Biochemist: Which surface of the target does this nanobody cover?

Structural biologist: A mostly helical patch on a DUF7249 family protein from Peptoniphilus, where leucines and phenylalanines lie among asparagines and acidic residues. All the structures and binding effects we discuss are computed predictions, not measurements.

Biochemist: The target sequence is: MKNTTYNGYKNYNTWNIALWISNNYNLYNLAVDFMNNFKGQAPYKKFIEFLELSNSKTPDNVKYIDNKLSYRELNSFMRDLI

The starting nanobody, numbered sequentially rather than by an antibody scheme, is: QVQLVESGGGPVEAGGSLRLSCAASGRTLGAYLLAWFRQAPGKEREFLSVLEGYGGRASIADSVKGRFTMSRDPAKITVYLQMNGLKPEDTAVYYCAAFDVLKDLSPFIPEDYADWGQGTQVTVSS

Modelled complex:
């Protein structure tokens, strides 16, 4: 399988997570605050752990922790918030 | 559902200080912010403070700004309300509440909170 993307992300699942973090006002503000204070290299999983969402899903039924996700893209997405 | 237990209330003289605690526990189905409200006799619940995130920054109501501060134990889901310079008009039942960031629109409105503690009474004498 060659590169298939969904709206500029590896797949639908990765895009869906970025969508929800960007478009929920409370979640977006929490993510920005997290990134202004986080000092590590892999912010996405730490953000999900901070919110206790590791066993949760987006409203579109996408797991926040899943081997389908591009964590590289989600970490880049998190860094671009600030 | 988040279970919330407040403690630390009681009688205090005007000008005094109290520190309220709220211990949170239970299963979490989404992200929660923890907040403090109070309700004086015959009045509606009033927003006091909410922790806004990872860095420990809080939004504080203008009516108590400079006197009340909110903090969190970084090791567990326990939040504190430090109340200094207490006045008789601070007499109220103080509530801890949990705001589901994924379902609710405003952390400042009591009707948008699903989970509440039992409350702890603070009585400030002159």
């Amino acid at each position: 399988m060659k590169n298939t993307t969904y709206n500029g992300y590896k797949n639908y699942n990765t895009w869906n997570i970025a969508l929800w973090i960007s478009n929920n006002y409370n979640l977006y503000n929490l993510a920005v605050d997290f990134m202004n204070n986080f000092k590590g290299q892999a912010p996405y999983k730490k953000f999900i752990e901070f919110l206790e969402l590791s066993n949760s899903k987006t409203p579109d039924n996408v797991k926040y922790i899943d081997n389908k996700l591009s964590y590289r893209e989600l970490n880049s997405f998190m860094r671009d918030l600030i | 559902q988040v279970q919330l237990v407040e403690s630390g209330g009681g009688p205090v003289e005007a000008g005094g200080s109290l520190r309220l605690s709220c211990a949170a526990s239970g299963r979490t189905l989404g992200a929660y912010l923890l907040a403090w409200f109070r309700q004086a006799p015959g009045k509606e619940r009033e927003f006091l403070s909410v922790l806004e995130g990872y860095g420990g920054r809080a939004s504080i109501a203008d009516s108590v700004k400079g006197r009340f501060t909110m903090s969190r134990d970084p090791a567990k889901i326990t939040v504190y309300l430090q109340m200094n310079g207490l006045k008789p008009e601070d007499t109220a039942v103080y509530y801890c509440a949990a705001f589901d960031v994924l379902k609710d629109l405003s952390p400042f409105i009591p009707e948008d909170y699903a989970d509440w503690g039992q409350g702890t009474q603070v009585t400030v004498s002159s």

How do they meet?

Structural biologist: In CDR1, Ala31 and Leu33 rest against target Leu51 and Leu30, respectively. In CDR2, the backbones of Tyr54 and Gly55 hydrogen-bond to target Asp33. From CDR3, Phe99, Val101 and Leu102 cover target Asn26, Leu27, Leu30 and Leu53.

Biochemist: What does the swap Val101→Thr in the binder's CDR3 do?

Structural biologist: It ranks lower than the start. Valine lies against target Leu30 and makes a backbone hydrogen bond to target Asn24, whereas the threonine design has no reliable pose. The shapes are similar, so a hydroxyl probably suits that greasy spot poorly.

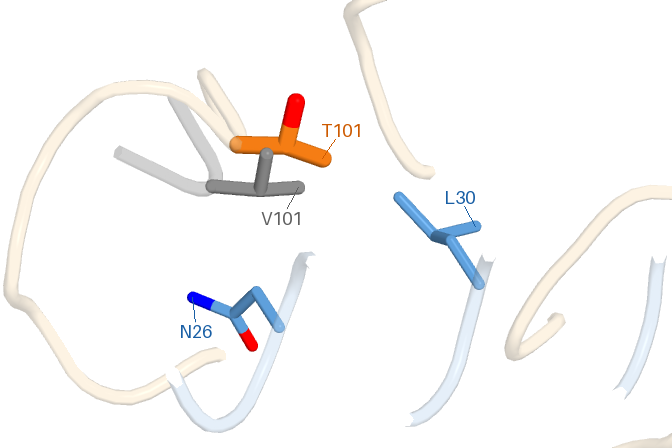
Val101→Thr beside target Asn26 and Leu30, with the old side chain gray, the new one orange and target residues blue. Dashes in these pictures mark polar contacts in a single prediction; the text goes by what most predictions agree on, which may be fewer bonds.

Biochemist: And Gly30→Ala, in CDR1?

Structural biologist: The ranking hardly moves, so glycine stays. It only grazes target Leu51, Leu53 and Ser56. The alanine design's placement is uncertain, so I cannot say what the methyl touches.

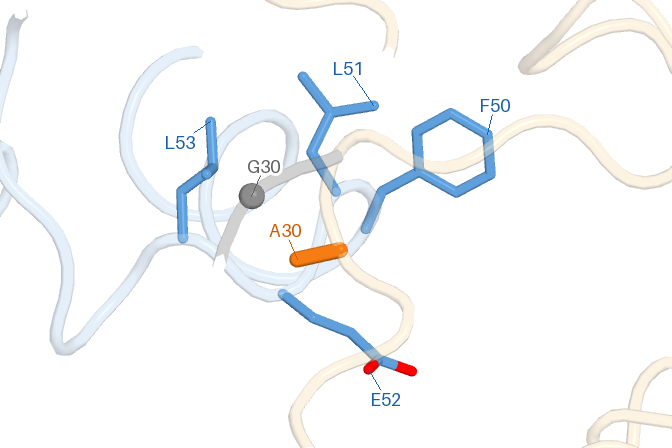
Gly30→Ala, laid onto the earlier design's pose, with target Phe50, Leu51, Glu52 and Leu53.

Biochemist: How about Gly55→Leu in CDR2?

Structural biologist: It ranks about level with the start and is not kept. Leucine gains contact with target Asn37 but loses the backbone hydrogen bond to target Asp33, perhaps an even trade.

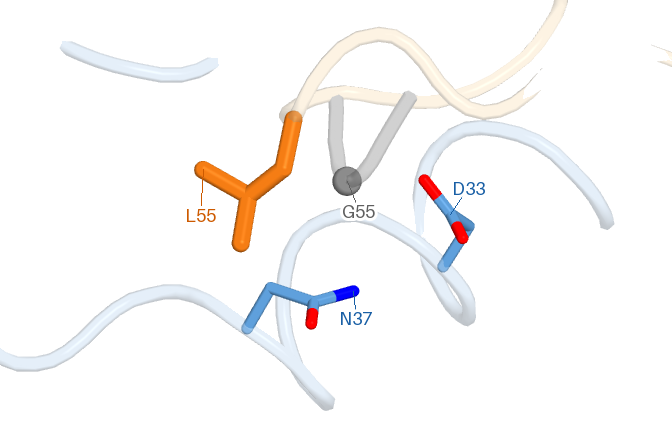
Gly55→Leu with target Asp33 and Asn37.

Biochemist: Next door, what comes of Tyr54→Phe?

Structural biologist: The modelled interface is about as good as before, and tyrosine stays. Either residue meets target Phe34 and Phe50 and bonds through its backbone to Asp33. Without the hydroxyl, the ring leaves target Asn37 and leans on Leu30, Asp33 and Leu51. CDR3 picks up target Asn24 and Tyr25, while binder Ala31 loses target Leu51. The shared aromatic ring may be what counts.

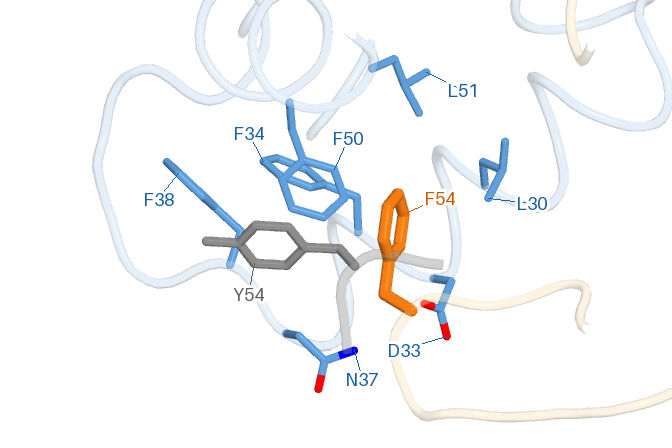
Tyr54→Phe among target Leu30, Asp33, Phe34, Asn37, Phe38, Phe50 and Leu51.

Biochemist: Back in CDR3, what about Val101→His?

Structural biologist: The modelled interface deteriorates. No dependable pose replaces valine's fit against target Leu30, possibly because histidine is both larger and more polar.

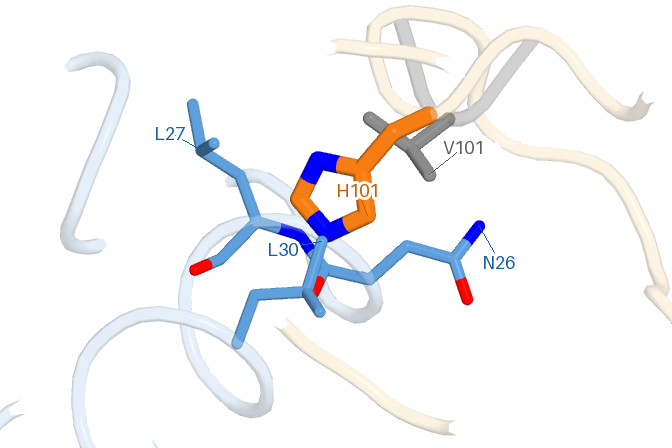
Val101→His, laid onto the earlier design's pose, with target Asn26, Leu27 and Leu30.

Biochemist: How does Gly53→Leu fare in CDR2?

Structural biologist: That design ranks lower. Glycine sits just within reach of target Leu30, Asp33 and Phe50, and with leucine the binder cannot be placed confidently. Those largely hydrophobic neighbours should suit leucine, so I suspect a lack of room.

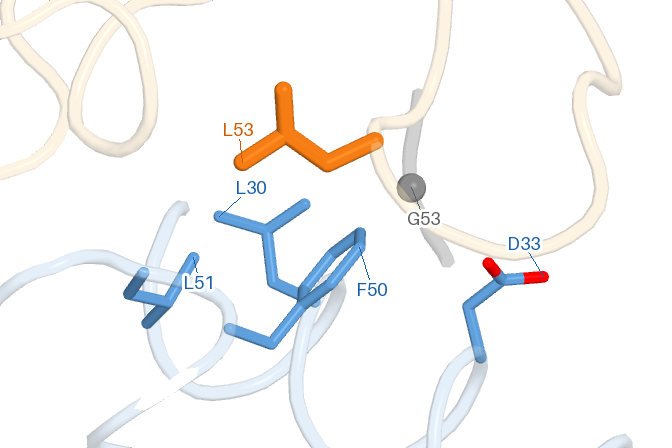
Gly53→Leu with target Leu30, Asp33, Phe50 and Leu51.

Biochemist: And Val101→Asp?

Structural biologist: It ranks below the start, with no trustworthy pose. Where valine covers target Leu30, aspartate would have to shed water from a charged group against a hydrocarbon, which is likely to be costly.

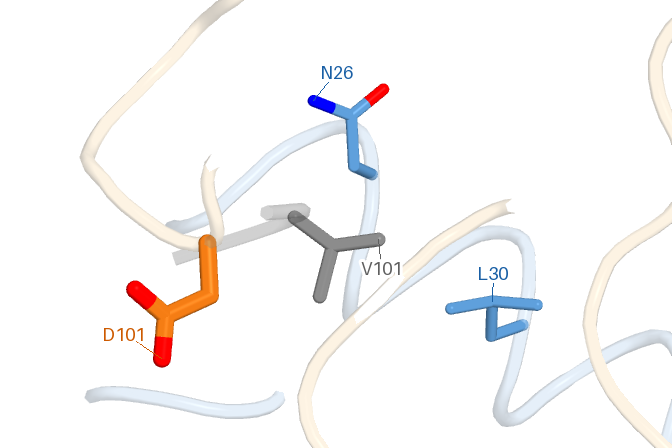
Val101→Asp, laid onto the earlier design's pose, with target Asn26 and Leu30.

Biochemist: What happens with Phe99→Ile, also in CDR3?

Structural biologist: The ranking is essentially unchanged, so the swap is left behind. The ring rests on target Asn26, while isoleucine makes no lasting contact. Gains elsewhere may compensate: the backbone of binder Lys103 bonds to target Asn24, and binder Pro107 meets target Tyr25.

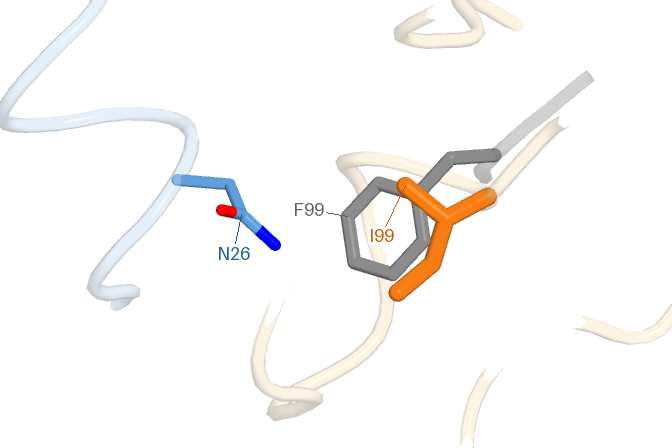
Phe99→Ile with target Asn26.

Biochemist: What of Gly53→Gln in CDR2?

Structural biologist: The modelled interface deteriorates. Glutamine could in principle hydrogen-bond to target Asp33, which glycine only brushes, yet no convincing pose emerges. A polar side chain seems no easier to fit than a greasy one.

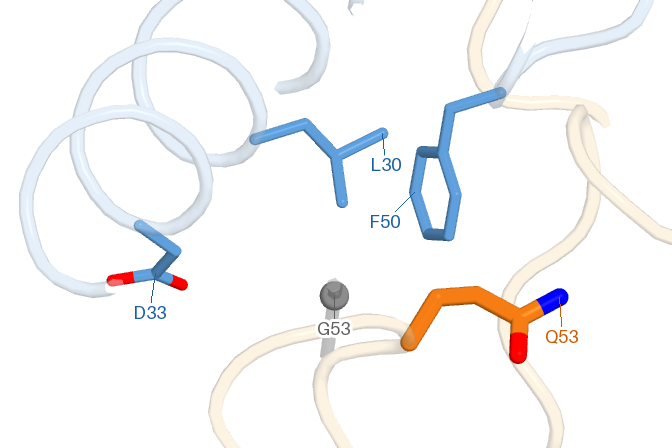
Gly53→Gln with target Leu30, Asp33 and Phe50.

Biochemist: And the shorter side chain of Gly53→Thr?

Structural biologist: This too ranks lower, with an uncertain pose. Since leucine, glutamine and threonine all lose ground, the loop may need glycine's small size or backbone freedom near target Leu30, Asp33 and Phe50. The start remains the best design so far.

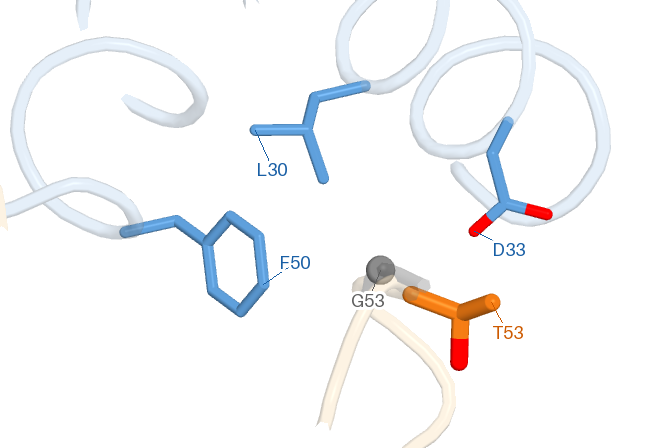
Gly53→Thr with target Leu30, Asp33 and Phe50.

Biochemist: What does Thr28→Arg do in CDR1?

Structural biologist: The modelled interface improves greatly, making this the best design so far. Threonine has no consistent target contact, and arginine itself only skims target Glu52, Leu53 and Ser56. Its neighbours change more. The backbone of binder Gly30 now hydrogen-bonds to target Glu52, binder Ala31 exchanges its packing against target Leu51 for a backbone-to-backbone bond with it, and binder Leu33 reaches target Asn26. Perhaps the positive charge draws the loop toward the glutamate, though no salt bridge appears.

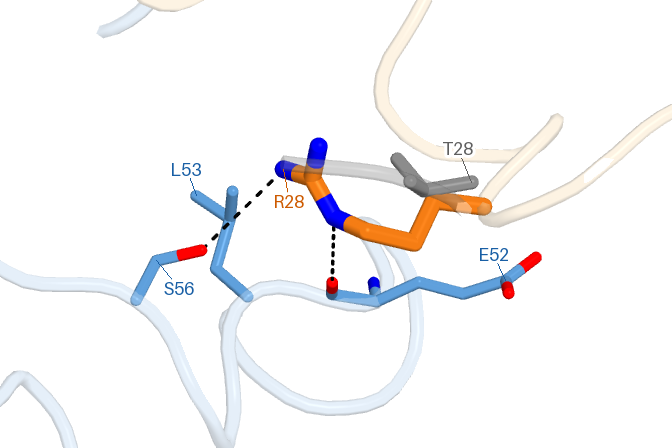
Thr28→Arg with target Glu52, Leu53 and Ser56.

Biochemist: With Arg28 carried forward, what about Ala31→Ser in the same loop?

Structural biologist: It ranks higher and becomes the best design so far. Serine keeps the backbone bond to target Leu51 and also nestles against target Leu51 and Leu53. Binder Arg28 now lies against target Glu52, and the backbone of binder Leu29 bonds to that glutamate. Binder Leu33 loses target Asn26, and binder Pro107 and Phe108 lose target Tyr25, but a better seated CDR1 apparently outweighs that.

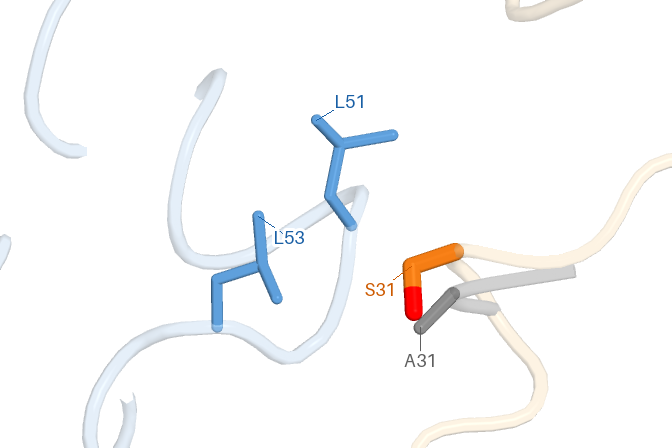
Ala31→Ser with target Leu51 and Leu53.

Biochemist: On top of both swaps, how does Tyr54→His do?

Structural biologist: It ranks lower. Tyrosine spans target Phe34, Asn37, Phe38 and Phe50, with its backbone bonded to Asp33. Histidine retains only target Phe50, which suggests that a smaller, more polar ring cannot cover this aromatic cluster.

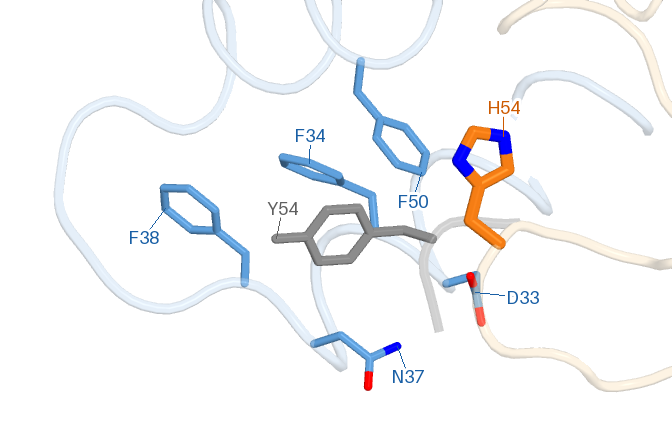
Tyr54→His with target Asp33, Phe34, Asn37, Phe38 and Phe50.

Biochemist: What about reversing a CDR3 charge with Lys103→Asp?

Structural biologist: It roughly ties with the best design so far, and lysine stays. A backbone hydrogen bond to target Asn26 gives way to a faint touch on target Asn24, so neither that bond nor the charge seems decisive.

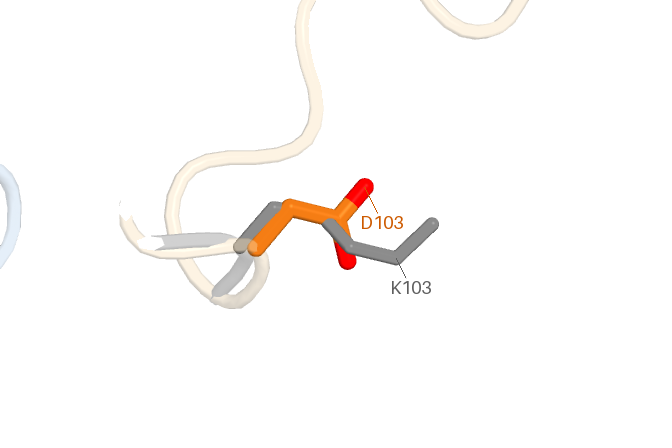
Lys103→Asp, with no target residue near enough to be drawn.

Biochemist: And Glu52→Trp, in the binder's CDR2?

Structural biologist: The modelled interface deteriorates. The glutamate scarcely reaches target Leu30 and Asp33, whereas tryptophan spreads over target Tyr25, Asn26, Asn29 and Leu30, and binder Pro107 and Phe108 gain contacts too. However, binder Leu29, Leu102 and Lys103 lose their backbone bonds to target Glu52, Asn24 and Asn26, respectively. The bulky ring may win its packing by displacing the other loops.

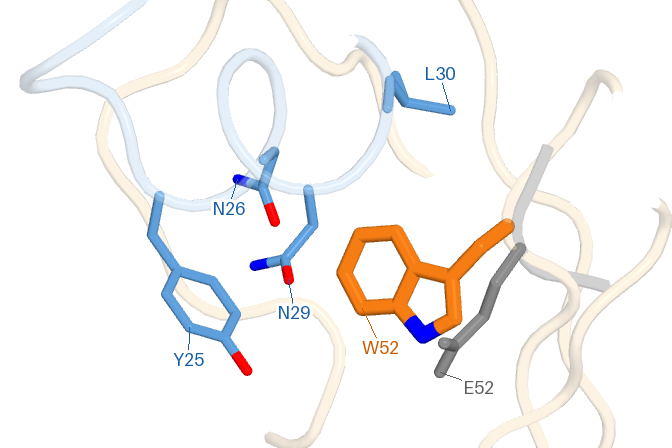
Binder Glu52→Trp with target Tyr25, Asn26, Asn29 and Leu30.

Biochemist: Where does Pro107→Thr in CDR3 land?

Structural biologist: Lower than the best design so far. Both residues make only glancing contact with target Asn26, so the contacts do not explain it. Proline may help hold the loop's shape.

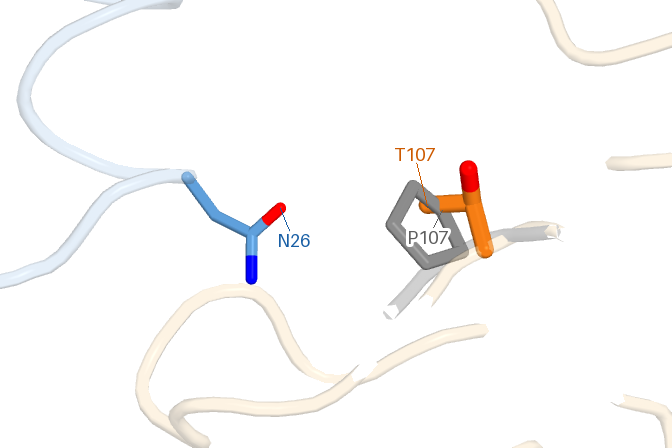
Pro107→Thr with target Asn26.

Biochemist: How about Gly55→Ser in CDR2?

Structural biologist: The modelled interface improves, and this is now the best design so far. Serine preserves the backbone hydrogen bond to target Asp33 and adds a side-chain bond to it. A small hydroxyl donor plausibly suits the carboxylate in a way that leucine, which brings no gain here, cannot.

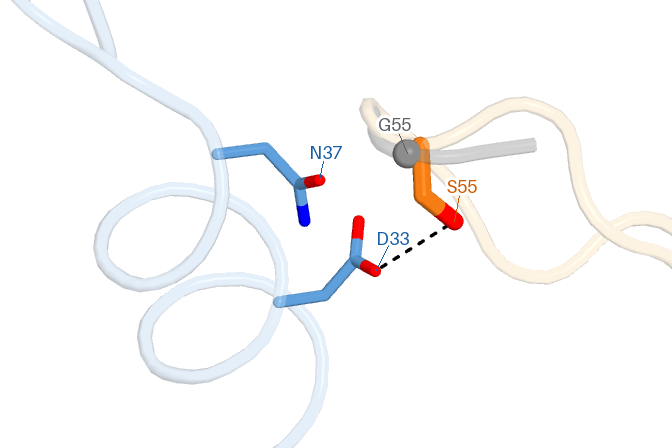
Gly55→Ser with target Asp33 and Asn37.

Biochemist: Keeping Ser55, what does Leu29→Phe do in CDR1?

Structural biologist: That design ranks far lower. The backbone bond to target Glu52 survives, but binder Arg28 shifts from target Glu52 to Leu53, and binder Leu33 gains target Leu30. These modest changes do not account for so large a drop. The bigger ring might disturb how CDR1 folds.

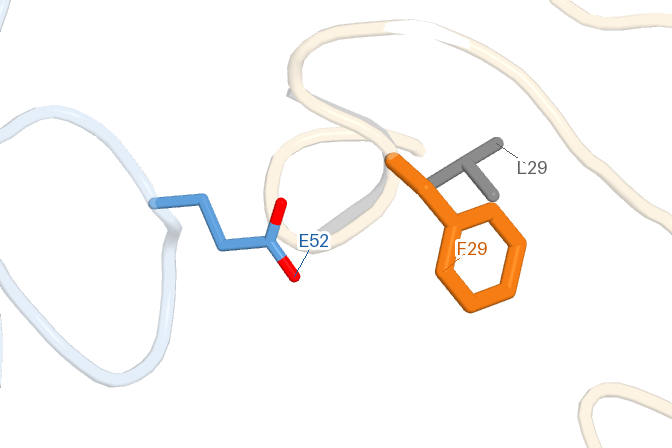
Leu29→Phe with target Glu52.

Biochemist: Which design is best overall?

Structural biologist: The one carrying Thr28→Arg, Ala31→Ser and Gly55→Ser. It ranks far higher than the start, and its interface is predicted with confidence. Its sequence is: QVQLVESGGGPVEAGGSLRLSCAASGRRLGSYLLAWFRQAPGKEREFLSVLEGYSGRASIADSVKGRFTMSRDPAKITVYLQMNGLKPEDTAVYYCAAFDVLKDLSPFIPEDYADWGQGTQVTVSS

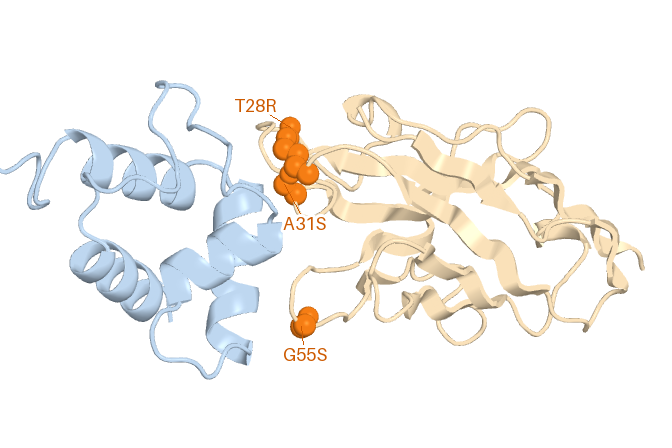
The whole final complex, with the target pale blue, the binder pale orange and the side chains that differ from the start as orange spheres.

Biochemist: So what does this target want from a binder?

Structural biologist: The predictions favor a CDR1 whose backbone, from positions 29 to 31, hydrogen-bonds to target Leu51 and Glu52, with arginine at 28, leucine at 29 and serine at 31. In CDR2 they favor glycine at 53, tyrosine or phenylalanine at 54 against the target's phenylalanines, and serine at 55 to bond with target Asp33. In CDR3, the nonpolar Val101 and Leu102 cover target leucines while their backbones engage target Asn24, although no swap probes 102.

Binder positions 99 and 103 look more tolerant. The predictions argue against polar or charged residues at 101, added bulk at 53, histidine at 54, tryptophan at 52, threonine at 107 and especially phenylalanine at 29. Extra packing alone is not enough to improve the modelled interface, and each swap that does improve it comes with new hydrogen bonding to target Glu52 or Asp33.